# Reshaping a minibinder's interface with a GTA-gp10 family protein

The target was a GTA-gp10 family protein from Bacillaceae, and the binder was a helical miniprotein of 90 residues.

Target sequence: MAKTANKERGESKLVLGEKEYTLRYDLNALVELEEKLGVPLSEMGKIQITIKNVRSMLWAGVIHQEPEITEREIGSYVDMENMEEVQTAITGAFSKVSTKN

Starting binder sequence: SIDEKLDKLEKAVEELEEVVEALKAAQGLEGAAREAAQAEANRRRYFIRIKVAFYIYFAERAVDTEEQEERLEEIEEKLEEAEEEMDALN

A model of the two together, with the target as the first chain:
């Protein structure tokens, strides 16, 4: 039970546009995210989450795979039809970072 | 559908109201126990707020009928109240 559950820890997969992204929040992603948010990650629970900040979270999760992608570009693939899948992927991948903090 | 999105938004706000109750319960603890309870409640708050941000953004742009608009306004009022309570308890 536990062994098979650990295989995908720390990553979520998401198809945006016609490309598959792996969301990963490694140290570099977290550094970039802190810069975009303007606050340390330890203080994210105190700030109001806006759609702009969620777009930054999505962007930070994909830069390991697409280093040149912009927030505007990745955000252009999100709409009402896929928003729930996007939200689930972000929270799934990012929750593992938060539990270590 | 828009109605389904409003249902999910409403449920997410109810989840935040549960976080308010968890923060209230934490007030009755001391020291490390209170800090741990507050941290767990605020962790839940953070992830629920991501859902809320998505649902609010799209709902505001998609509601069509007067009934849907009034429902969204009611949900947004409950959200504001929950956020104010959580801020006061932290």
């Amino acid at each position: 039970m536990a062994k098979t559950a650990n295989k995908e820890r720390g990553e979520s997969k998401l198809v945006l546009g016609e490309k598959e992204y792996t969301l990963r929040y490694d140290l570099n992603a977290l550094v970039e995210l802190e810069e975009k948010l303007g606050v340390p990650l330890s203080e994210m629970g105190k700030i109001q989450i806006t759609i702009k900040n969620v777009r930054s979270m999505l962007w930070a999760g994909v830069i390991h795979q697409e280093p040149e992608i912009t927030e505007r570009e990745i955000g252009s693939y999100v709409d009402m039809e896929n928003m729930e899948e996007v939200q689930t992927a972000i929270t799934g991948a990012f929750s593992k970072v938060s539990t270590k903090n | 559908s828009i109605d389904e999105k409003l249902d999910k938004l409403e449920k997410a706000v109810e989840e935040l109201e549960e976080v308010v109750e968890a923060l209230k319960a934490a007030q009755g603890l001391e020291g490390a126990a209170r800090e741990a309870a507050q941290a767990e409640a605020n962790r839940r708050r953070y992830f629920i707020r991501i859902k809320v941000a998505f649902y609010i953004y799209f709902a505001e742009r998609a509601v069509d009928t007067e009934e849907q608009e009034e429902r969204l306004e009611e949900i947004e009022e409950k959200l504001e109240e929950a956020e104010e309570e959580m801020d006061a308890l932290n």

All structures and binding changes described here came from computer predictions, not from measurements.

The starting binder met the target mainly through helix 2. Its Tyr46, Phe47 and Ile50 covered a largely nonpolar patch that included the target's Met44, Val54, Met57 and Phe94. Farther along, its Phe54, Tyr55, Tyr57 and Phe58 spread over the region around the target's Ile51, Met80 and Met83. Helix 1 also reached Met80, and its Lys8 formed a salt bridge with the target's Glu84.

Each step edited the incumbent, meaning the best design up to that point, and was judged against it.

## Step 1: F47S+I50T

The binder's Phe47 lay against the target's Thr91, Phe94 and Ser95, and its Ile50 against Val54, Met57 and Thr91. With serine and threonine in their places, computed binding went down, and the starting design was retained.

The variant could not be placed reliably on the target, so its contacts were unknown. Smaller, polar side chains probably buried too little nonpolar surface, though the effects of the two edits could not be separated.

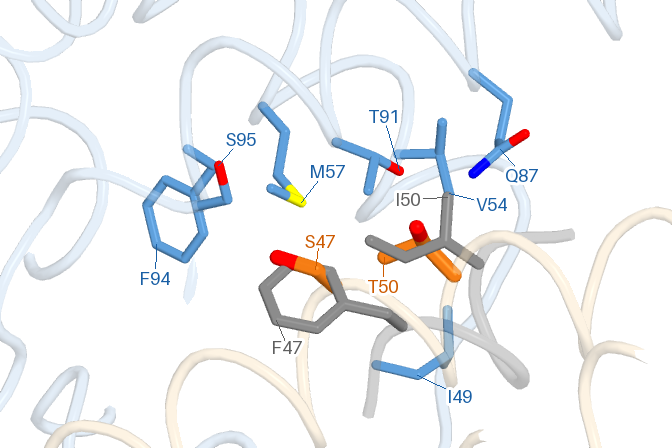
F47S+I50T, with old side chains in gray, new ones in orange, and target residues including Val54, Met57, Thr91 and Phe94 in blue. Here and below, any dashes link polar atoms that lie close in one sampled model; some don't hold up in repeat predictions, and the text doesn't count them.

## Step 2: Y57L

Leucine replaced the binder's Tyr57, a helix 2 residue that rested on the target's Ile51. The edit was expected to hurt and was dropped.

Again the predicted arrangement was too uncertain to read. Leucine is hydrophobic, so the loss may have reflected a need for tyrosine's reach or flat ring.

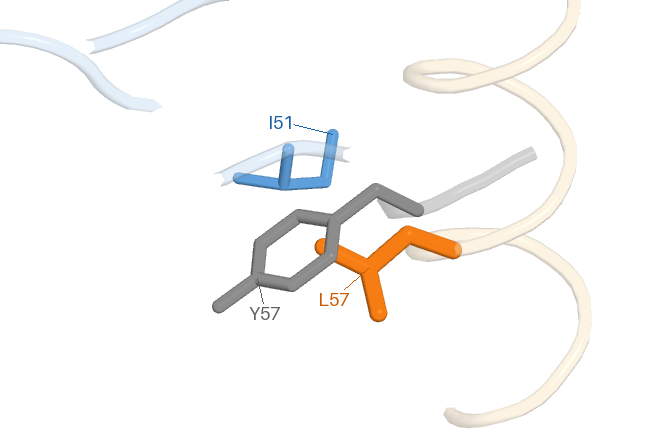
Y57L beside the target's Ile51.

## Step 3: Y46F

On helix 2, Tyr46 sat among the target's Met44, Ile49, Met57 and Phe94. Changing it to phenylalanine removed only the hydroxyl group. Computed binding went up sharply, and this variant became the incumbent.

Phe46 kept those neighbors and added the target's Ile47, while the binder's Asn42 and Arg43 gained contacts with Gly45 and Met44, respectively. Burying a hydroxyl is costly without a hydrogen-bond partner, so a plain ring likely suited this oily pocket better.

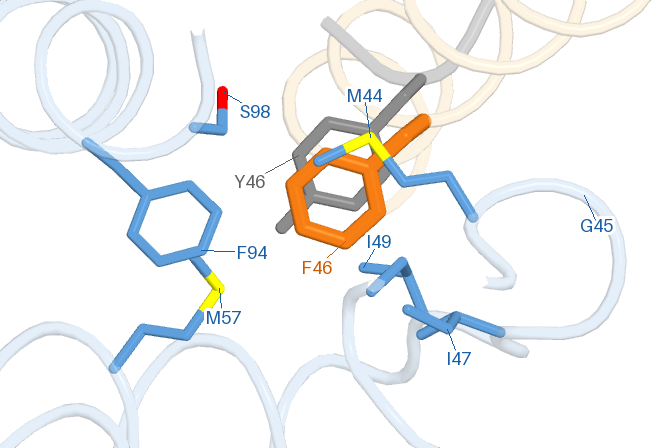
Y46F among the target's Met44, Ile47, Ile49, Met57 and Phe94.

## Step 4: F54I

Two turns along the same helix, Phe54 touched the target's Ile51, Val54, Met83, Val86, Gln87 and Ile90. Isoleucine in its place left computed binding about level, and the incumbent stayed.

The binder's Ile54 reached only the target's Val54, Met83 and Gln87. Since the narrower footprint carried no clear cost, an aromatic ring seemed dispensable here.

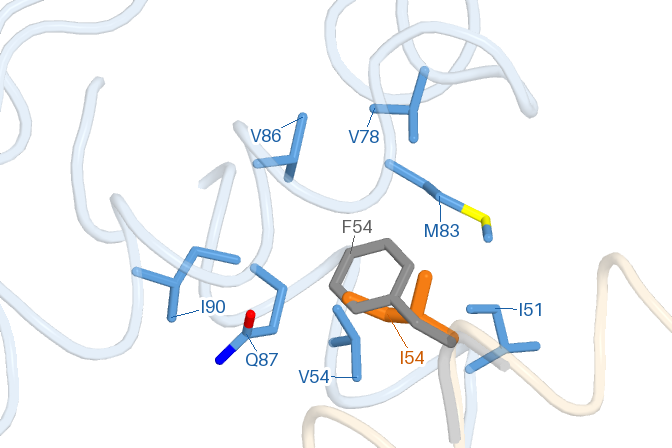
F54I with the target's Ile51, Val54, Met83, Val86, Gln87 and Ile90.

## Step 5: F54L

The same Phe54, lodged between the target helices bearing Ile51 and Gln87, was next changed to leucine. This edit was expected to help, and it joined Y46F in the incumbent.

Leu54 contacted the target's Ile51, Val54 and Gln87, and the binder's Ile2 came against Met80. Unlike isoleucine, leucine preserved the contact with Ile51. It branches farther from the backbone and generally favors helices, so shape and helix stability may have counted for more than size.

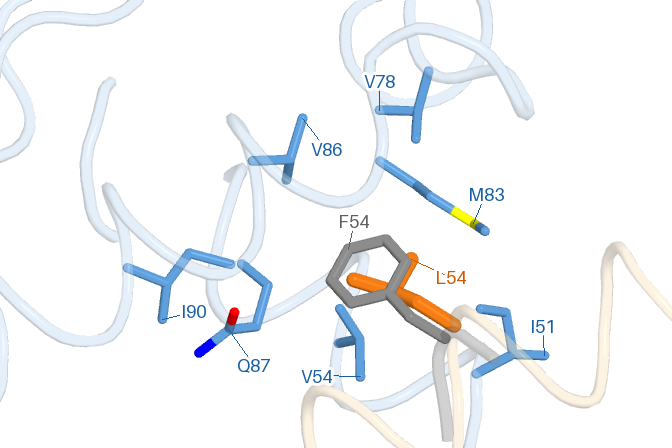
F54L near the target's Ile51, Val54, Met83 and Gln87.

## Step 6: F58I

Late in helix 2, Phe58 covered the target's loop residues Val78, Asp79 and Met80, together with Met83. When it became isoleucine, computed binding went down steeply, and the edit was discarded.

Ile58 held on to Met80 and Met83 alone. New contacts appeared at the binder's Arg49 and Tyr57, but Ile2 and Lys5 lost theirs with these methionines. The broad ring probably spanned the loop in a way that also helped seat helix 1.

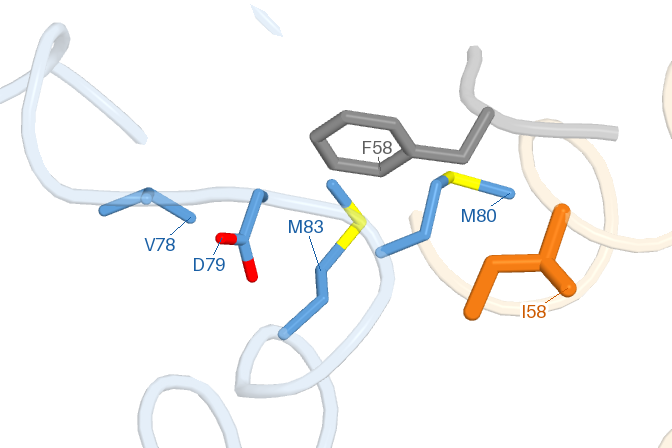
F58I facing the target's Val78, Asp79, Met80 and Met83.

## Step 7: F46R

Arginine replaced the binder's Phe46, which was surrounded by the target's Met44, Ile47, Ile49, Met57 and Phe94. The change was expected to hurt badly, so phenylalanine remained.

Arg46 merely grazed the target's Gly45 and Ser98, and the binder's Asn42 parted from Gly45. A pocket that apparently disfavored a hydroxyl would be even less hospitable to a charge, which may be why arginine left it unfilled.

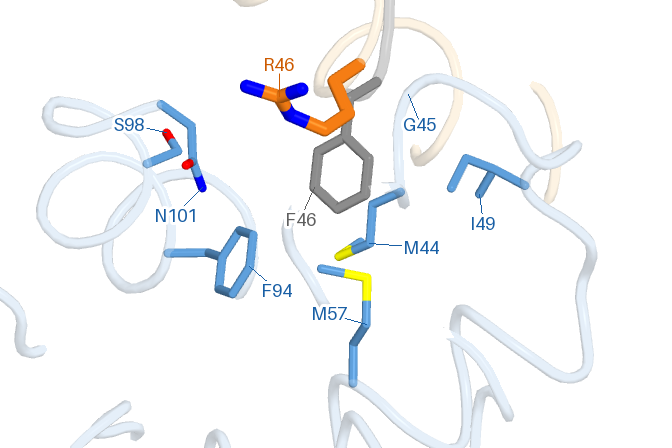
F46R with the target's Met44, Gly45, Met57, Phe94 and Ser98.

## Step 8: Y55Q

Tyr55, on binder helix 2, leaned against the target's Met83 and was exchanged for glutamine. Computed binding went far down, leaving the incumbent in place.

Gln55 still touched Met83, and the binder's Ile50 even gained the target's Ile49, so the contacts did not explain the loss. One possibility was that an amide could not reproduce the favorable pairing of an aromatic ring with methionine.

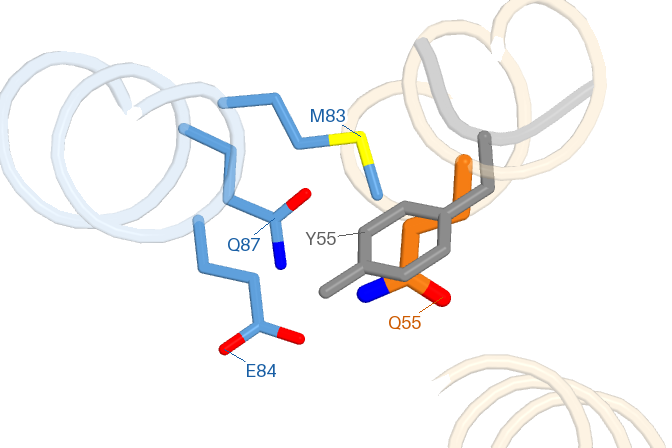
Y55Q alongside the target's Met83, Glu84 and Gln87.

## Step 9: Y55K

Lysine was then tried in place of the same Tyr55, over the target's Met83. It was expected to hurt severely and was not kept.

Lys55 maintained that contact and formed a salt bridge with the target's Glu84, while the binder's Ile2 lost Met80 and its Lys5 lost Met83. Salt bridges near solvent often yield little net energy. Together, the two replacements suggested that tyrosine's ring mattered more than an added polar interaction.

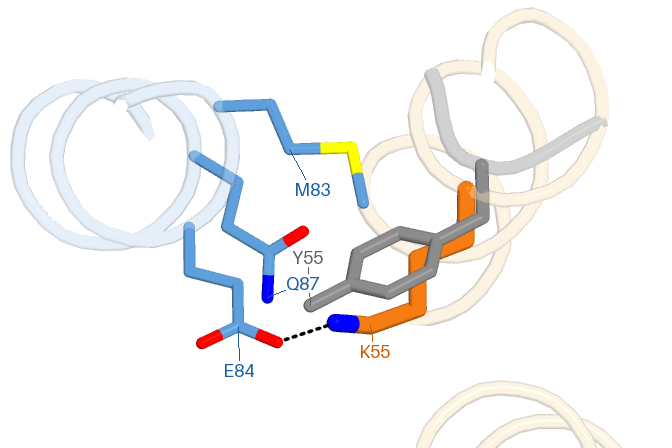
Y55K near the target's Met83, Glu84 and Gln87.

## Step 10: R43F

Earlier in helix 2, Arg43 touched the target's Met44 and hydrogen-bonded to Ser98. With phenylalanine there, computed binding went down, and arginine stayed.

Phe43 lay against Ser98 without the hydrogen bond or the Met44 contact, and the binder's Phe46 lost the target's Ile47. This more polar edge of the site seemed to prefer a flexible hydrogen-bond donor.

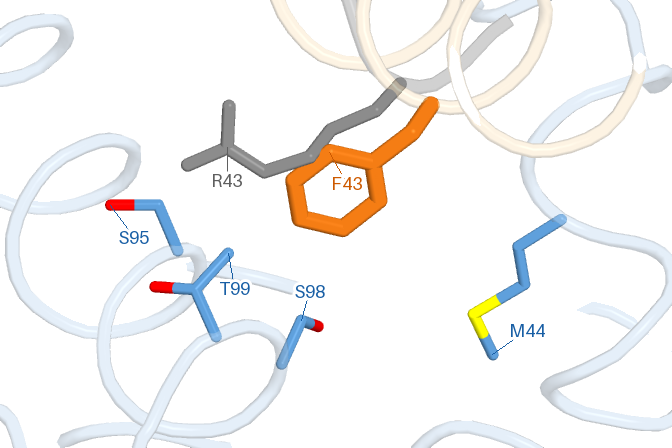
R43F with the target's Met44, Ser95, Ser98 and Thr99.

## Step 11: R43S+Y57R

This step shortened the binder's Arg43, partner of the target's Met44 and Ser98, to serine. It also turned Tyr57, which lay on the target's Ile51, into arginine. The pair was expected to hurt greatly and was set aside.

No trustworthy arrangement of the complex emerged. Serine may have been too short to replace arginine's interactions, and a charge may have suited Ile51 poorly, but neither edit was tested alone.

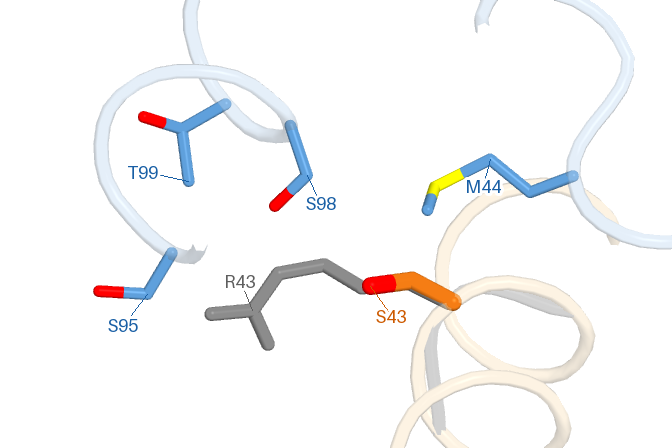
R43S, with the variant laid onto the earlier design's pose, near the target's Met44, Ser95 and Ser98.

## Step 12: A53L

Ala53 on helix 2 only brushed the target's Ile49, Thr50, Ile51 and Val54. Enlarging it to leucine made no clear difference to computed binding, and alanine was retained.

Leu53 made fuller contact with those residues, and the binder's Phe47 and Arg49 gained interactions. However, its Ile2, Arg45 and Phe46 all gave up contacts. Gains in one place plausibly canceled losses in another.

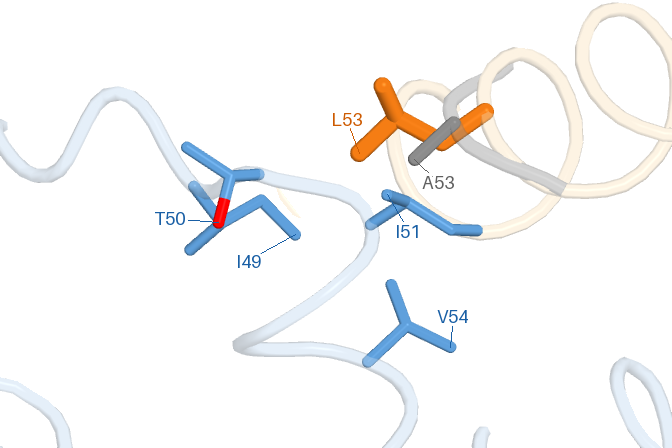
A53L against the target's Ile49, Thr50, Ile51 and Val54.

## Step 13: N42Q

The binder's Asn42, on helix 2 beside the target's Gly45, was lengthened to glutamine. Computed binding held roughly steady, so the incumbent did not change.

Gln42 touched the same glycine. With the amide preserved and no new partner found, the extra methylene apparently had little to offer.

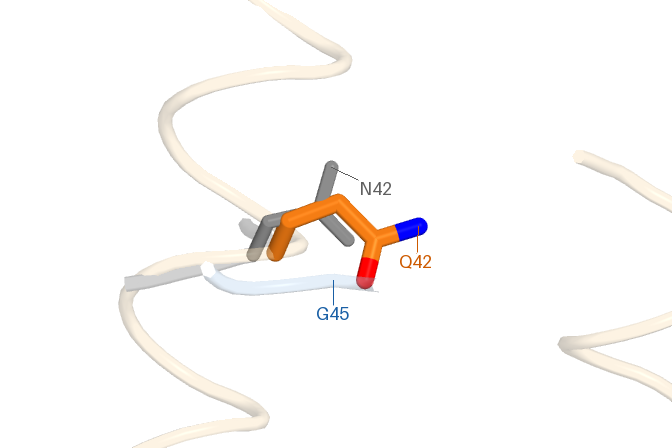
N42Q next to the target's Gly45.

## Step 14: F47H

Histidine replaced the binder's Phe47, whose ring lay along a target helix at Thr91, Phe94 and Ser95. The edit was expected to hurt and was not carried forward.

His47 kept Thr91 and Ser95 but lost Phe94. Elsewhere, the binder's Ile50 gained Thr91, and its Phe46 lost the target's Ile47. A smaller, more polar ring was probably a poorer partner for Phe94, a reading consistent with the serine-containing variant of step 1.

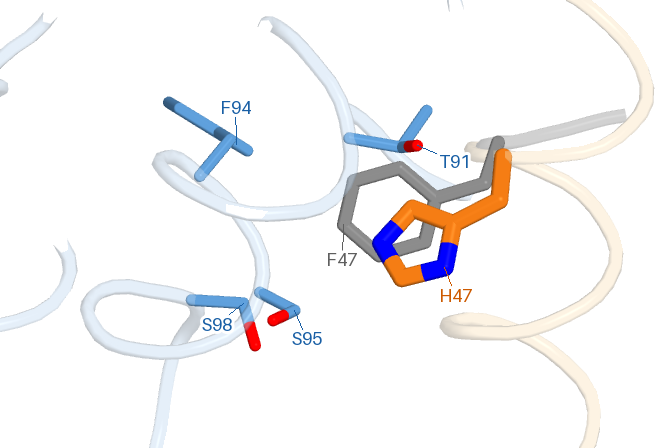
F47H beside the target's Thr91, Phe94 and Ser95.

## Step 15: A59L

Ala59, toward the end of helix 2, had no lasting contact with the target. When it became leucine, computed binding went up, and the incumbent now carried Y46F+F54L+A59L.

Leu59 made only glancing contact with the target's Met80. It may have extended the nonpolar cover around that methionine, although so light a touch was at best a partial explanation.

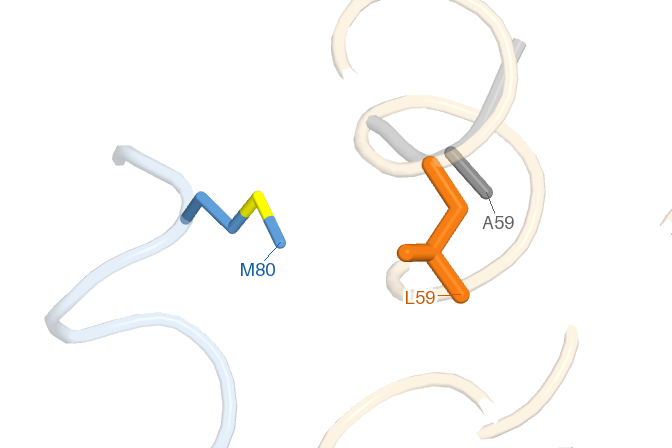
A59L near the target's Met80.

## Step 16: A39R+R49Q

Two helix 2 residues changed together. Ala39, which had no steady target partner, became arginine. Arg49, which touched the target's Ile49 and hydrogen-bonded to the backbone of Ile47, became glutamine. The combination was expected to help, and both edits entered the incumbent.

Arg39 found no steady partner either, while Gln49 preserved the old interactions and added the target's Gln48. On binder helix 3, Glu83 now touched Gln48 and Asp87 hydrogen-bonded to it, and the terminal Asn90 reached the target's Lys46. Meanwhile, the binder's Arg43 lost Met44 and its Phe46 lost Ile47. The shorter, neutral glutamine might have let helix 3 approach the target, but an indirect contribution from Arg39 could not be excluded.

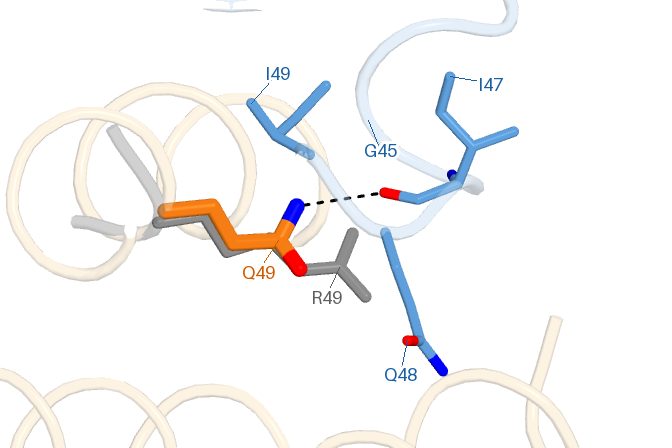
R49Q with the target's Gly45, Ile47, Gln48 and Ile49.

## Step 17: N90L

Asn90, in the loop at the binder's C terminus, rested against the target's Lys46. Leucine there was expected neither to help nor to hurt, and asparagine remained.

Leu90 met the same lysine. This peripheral contact seemed indifferent to the choice between an amide and a hydrocarbon of similar size.

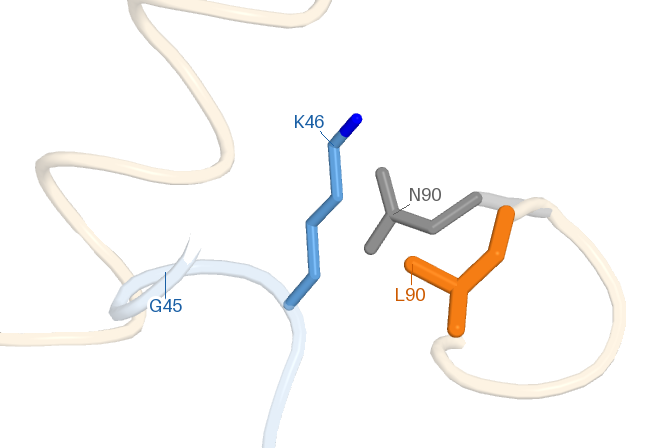
N90L near the target's Gly45 and Lys46.

## Step 18: R43F+F58I

In the incumbent, Arg43 hydrogen-bonded to the target's Ser98 and the backbone of Ser95, while Phe58 covered Val78, Asp79, Met80 and Met83. Changing them to phenylalanine and isoleucine, respectively, sent computed binding far down. Neither edit was kept.

Phe43 touched Ser98 without hydrogen bonding, Ile58 reached only the methionines, and the binder's Leu59 lost Met80. Each edit had been unfavorable alone in an earlier incumbent, F58I more so, and both likely contributed here.

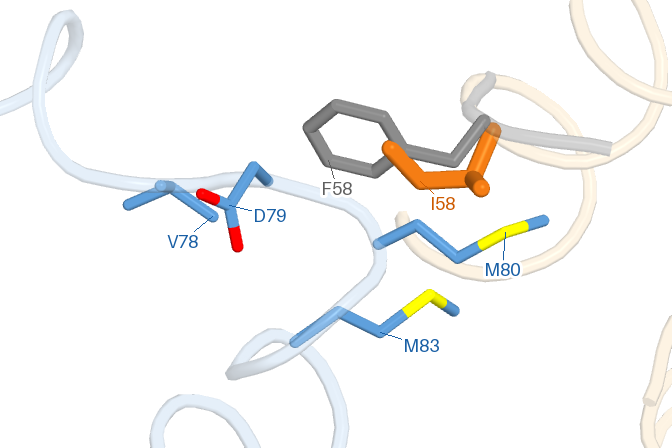
F58I with the target's Val78, Asp79, Met80 and Met83.

## Step 19: I50F+L59Y

Aromatic rings replaced two aliphatic side chains on helix 2: Ile50, which contacted the target's Val54 and Met57, and Leu59, which by now rested on Met80. The pair was expected to hurt heavily, and the incumbent stood.

Phe50 extended its contacts to the target's Gln87 and Ile90, and Tyr59 added Met83. The binder's Tyr55 gained Glu84, but its Lys5, Arg43 and Gln49 lost interactions with Met83, Ser98 and Gln48, respectively. The added bulk may have shifted the binder out of its seat, though neither ring could be singled out.

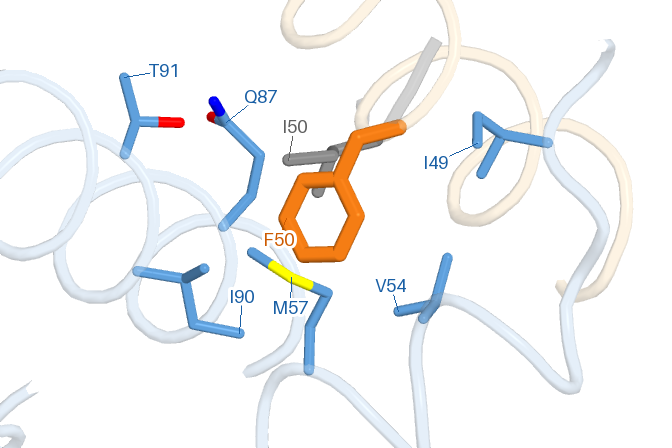
I50F among the target's Val54, Met57, Gln87 and Ile90.

## The resulting design

The best design of the series was the incumbent from step 16, carrying A39R+Y46F+R49Q+F54L+A59L. Its computed binding was far above that of the start, and its interface was predicted with confidence.

Final binder sequence: SIDEKLDKLEKAVEELEEVVEALKAAQGLEGAAREAAQREANRRRFFIQIKVALYIYFLERAVDTEEQEERLEEIEEKLEEAEEEMDALN

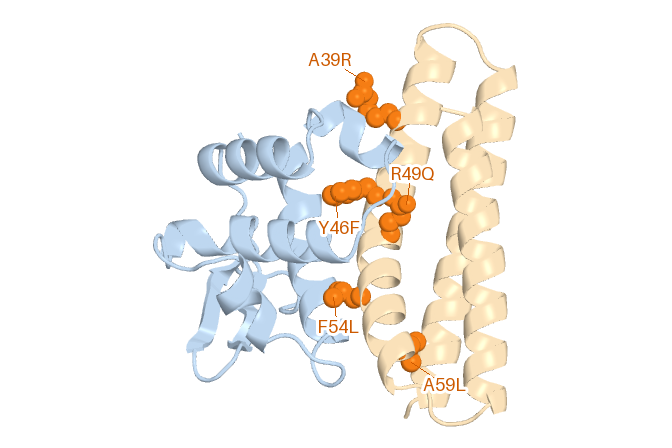
The whole final complex, with the target in pale blue, the binder in pale orange, and side chains that differ from the start as orange spheres.

## What this target wants from a binder

The predictions favored a hydrophobic face on binder helix 2, with particular shapes at particular positions. Phenylalanine was preferred at 46, in the pocket formed by the target's Met44, Ile49, Met57 and Phe94. Aromatic residues also fared best at the binder's Phe47, Tyr55, Tyr57 and Phe58, which met the target's Phe94, Met83, Ile51 and Val78 to Met80 loop, respectively. Leucine was favored at binder positions 54 and 59. Isoleucine remained the choice at 50, although its alternatives were tested only in pairs of edits.

Around that face, the predictions favored polar side chains able to hydrogen-bond: Arg43 toward the target's Ser95 and Ser98, and Gln49, introduced together with Arg39, toward the backbone of the target's Ile47. Binder positions 42, 53 and 90 tolerated the edits tried without benefiting.

The changes to avoid, by these predictions, were a hydroxyl or charge at binder position 46, smaller or more polar replacements for the rings at 47, 55, 57 and 58, a nonpolar ring at 43, and aromatic bulk at 50 and 59 together. Extra contacts or a new salt bridge did not by themselves raise computed binding, which appeared to depend more on how well each side chain fitted its part of the target.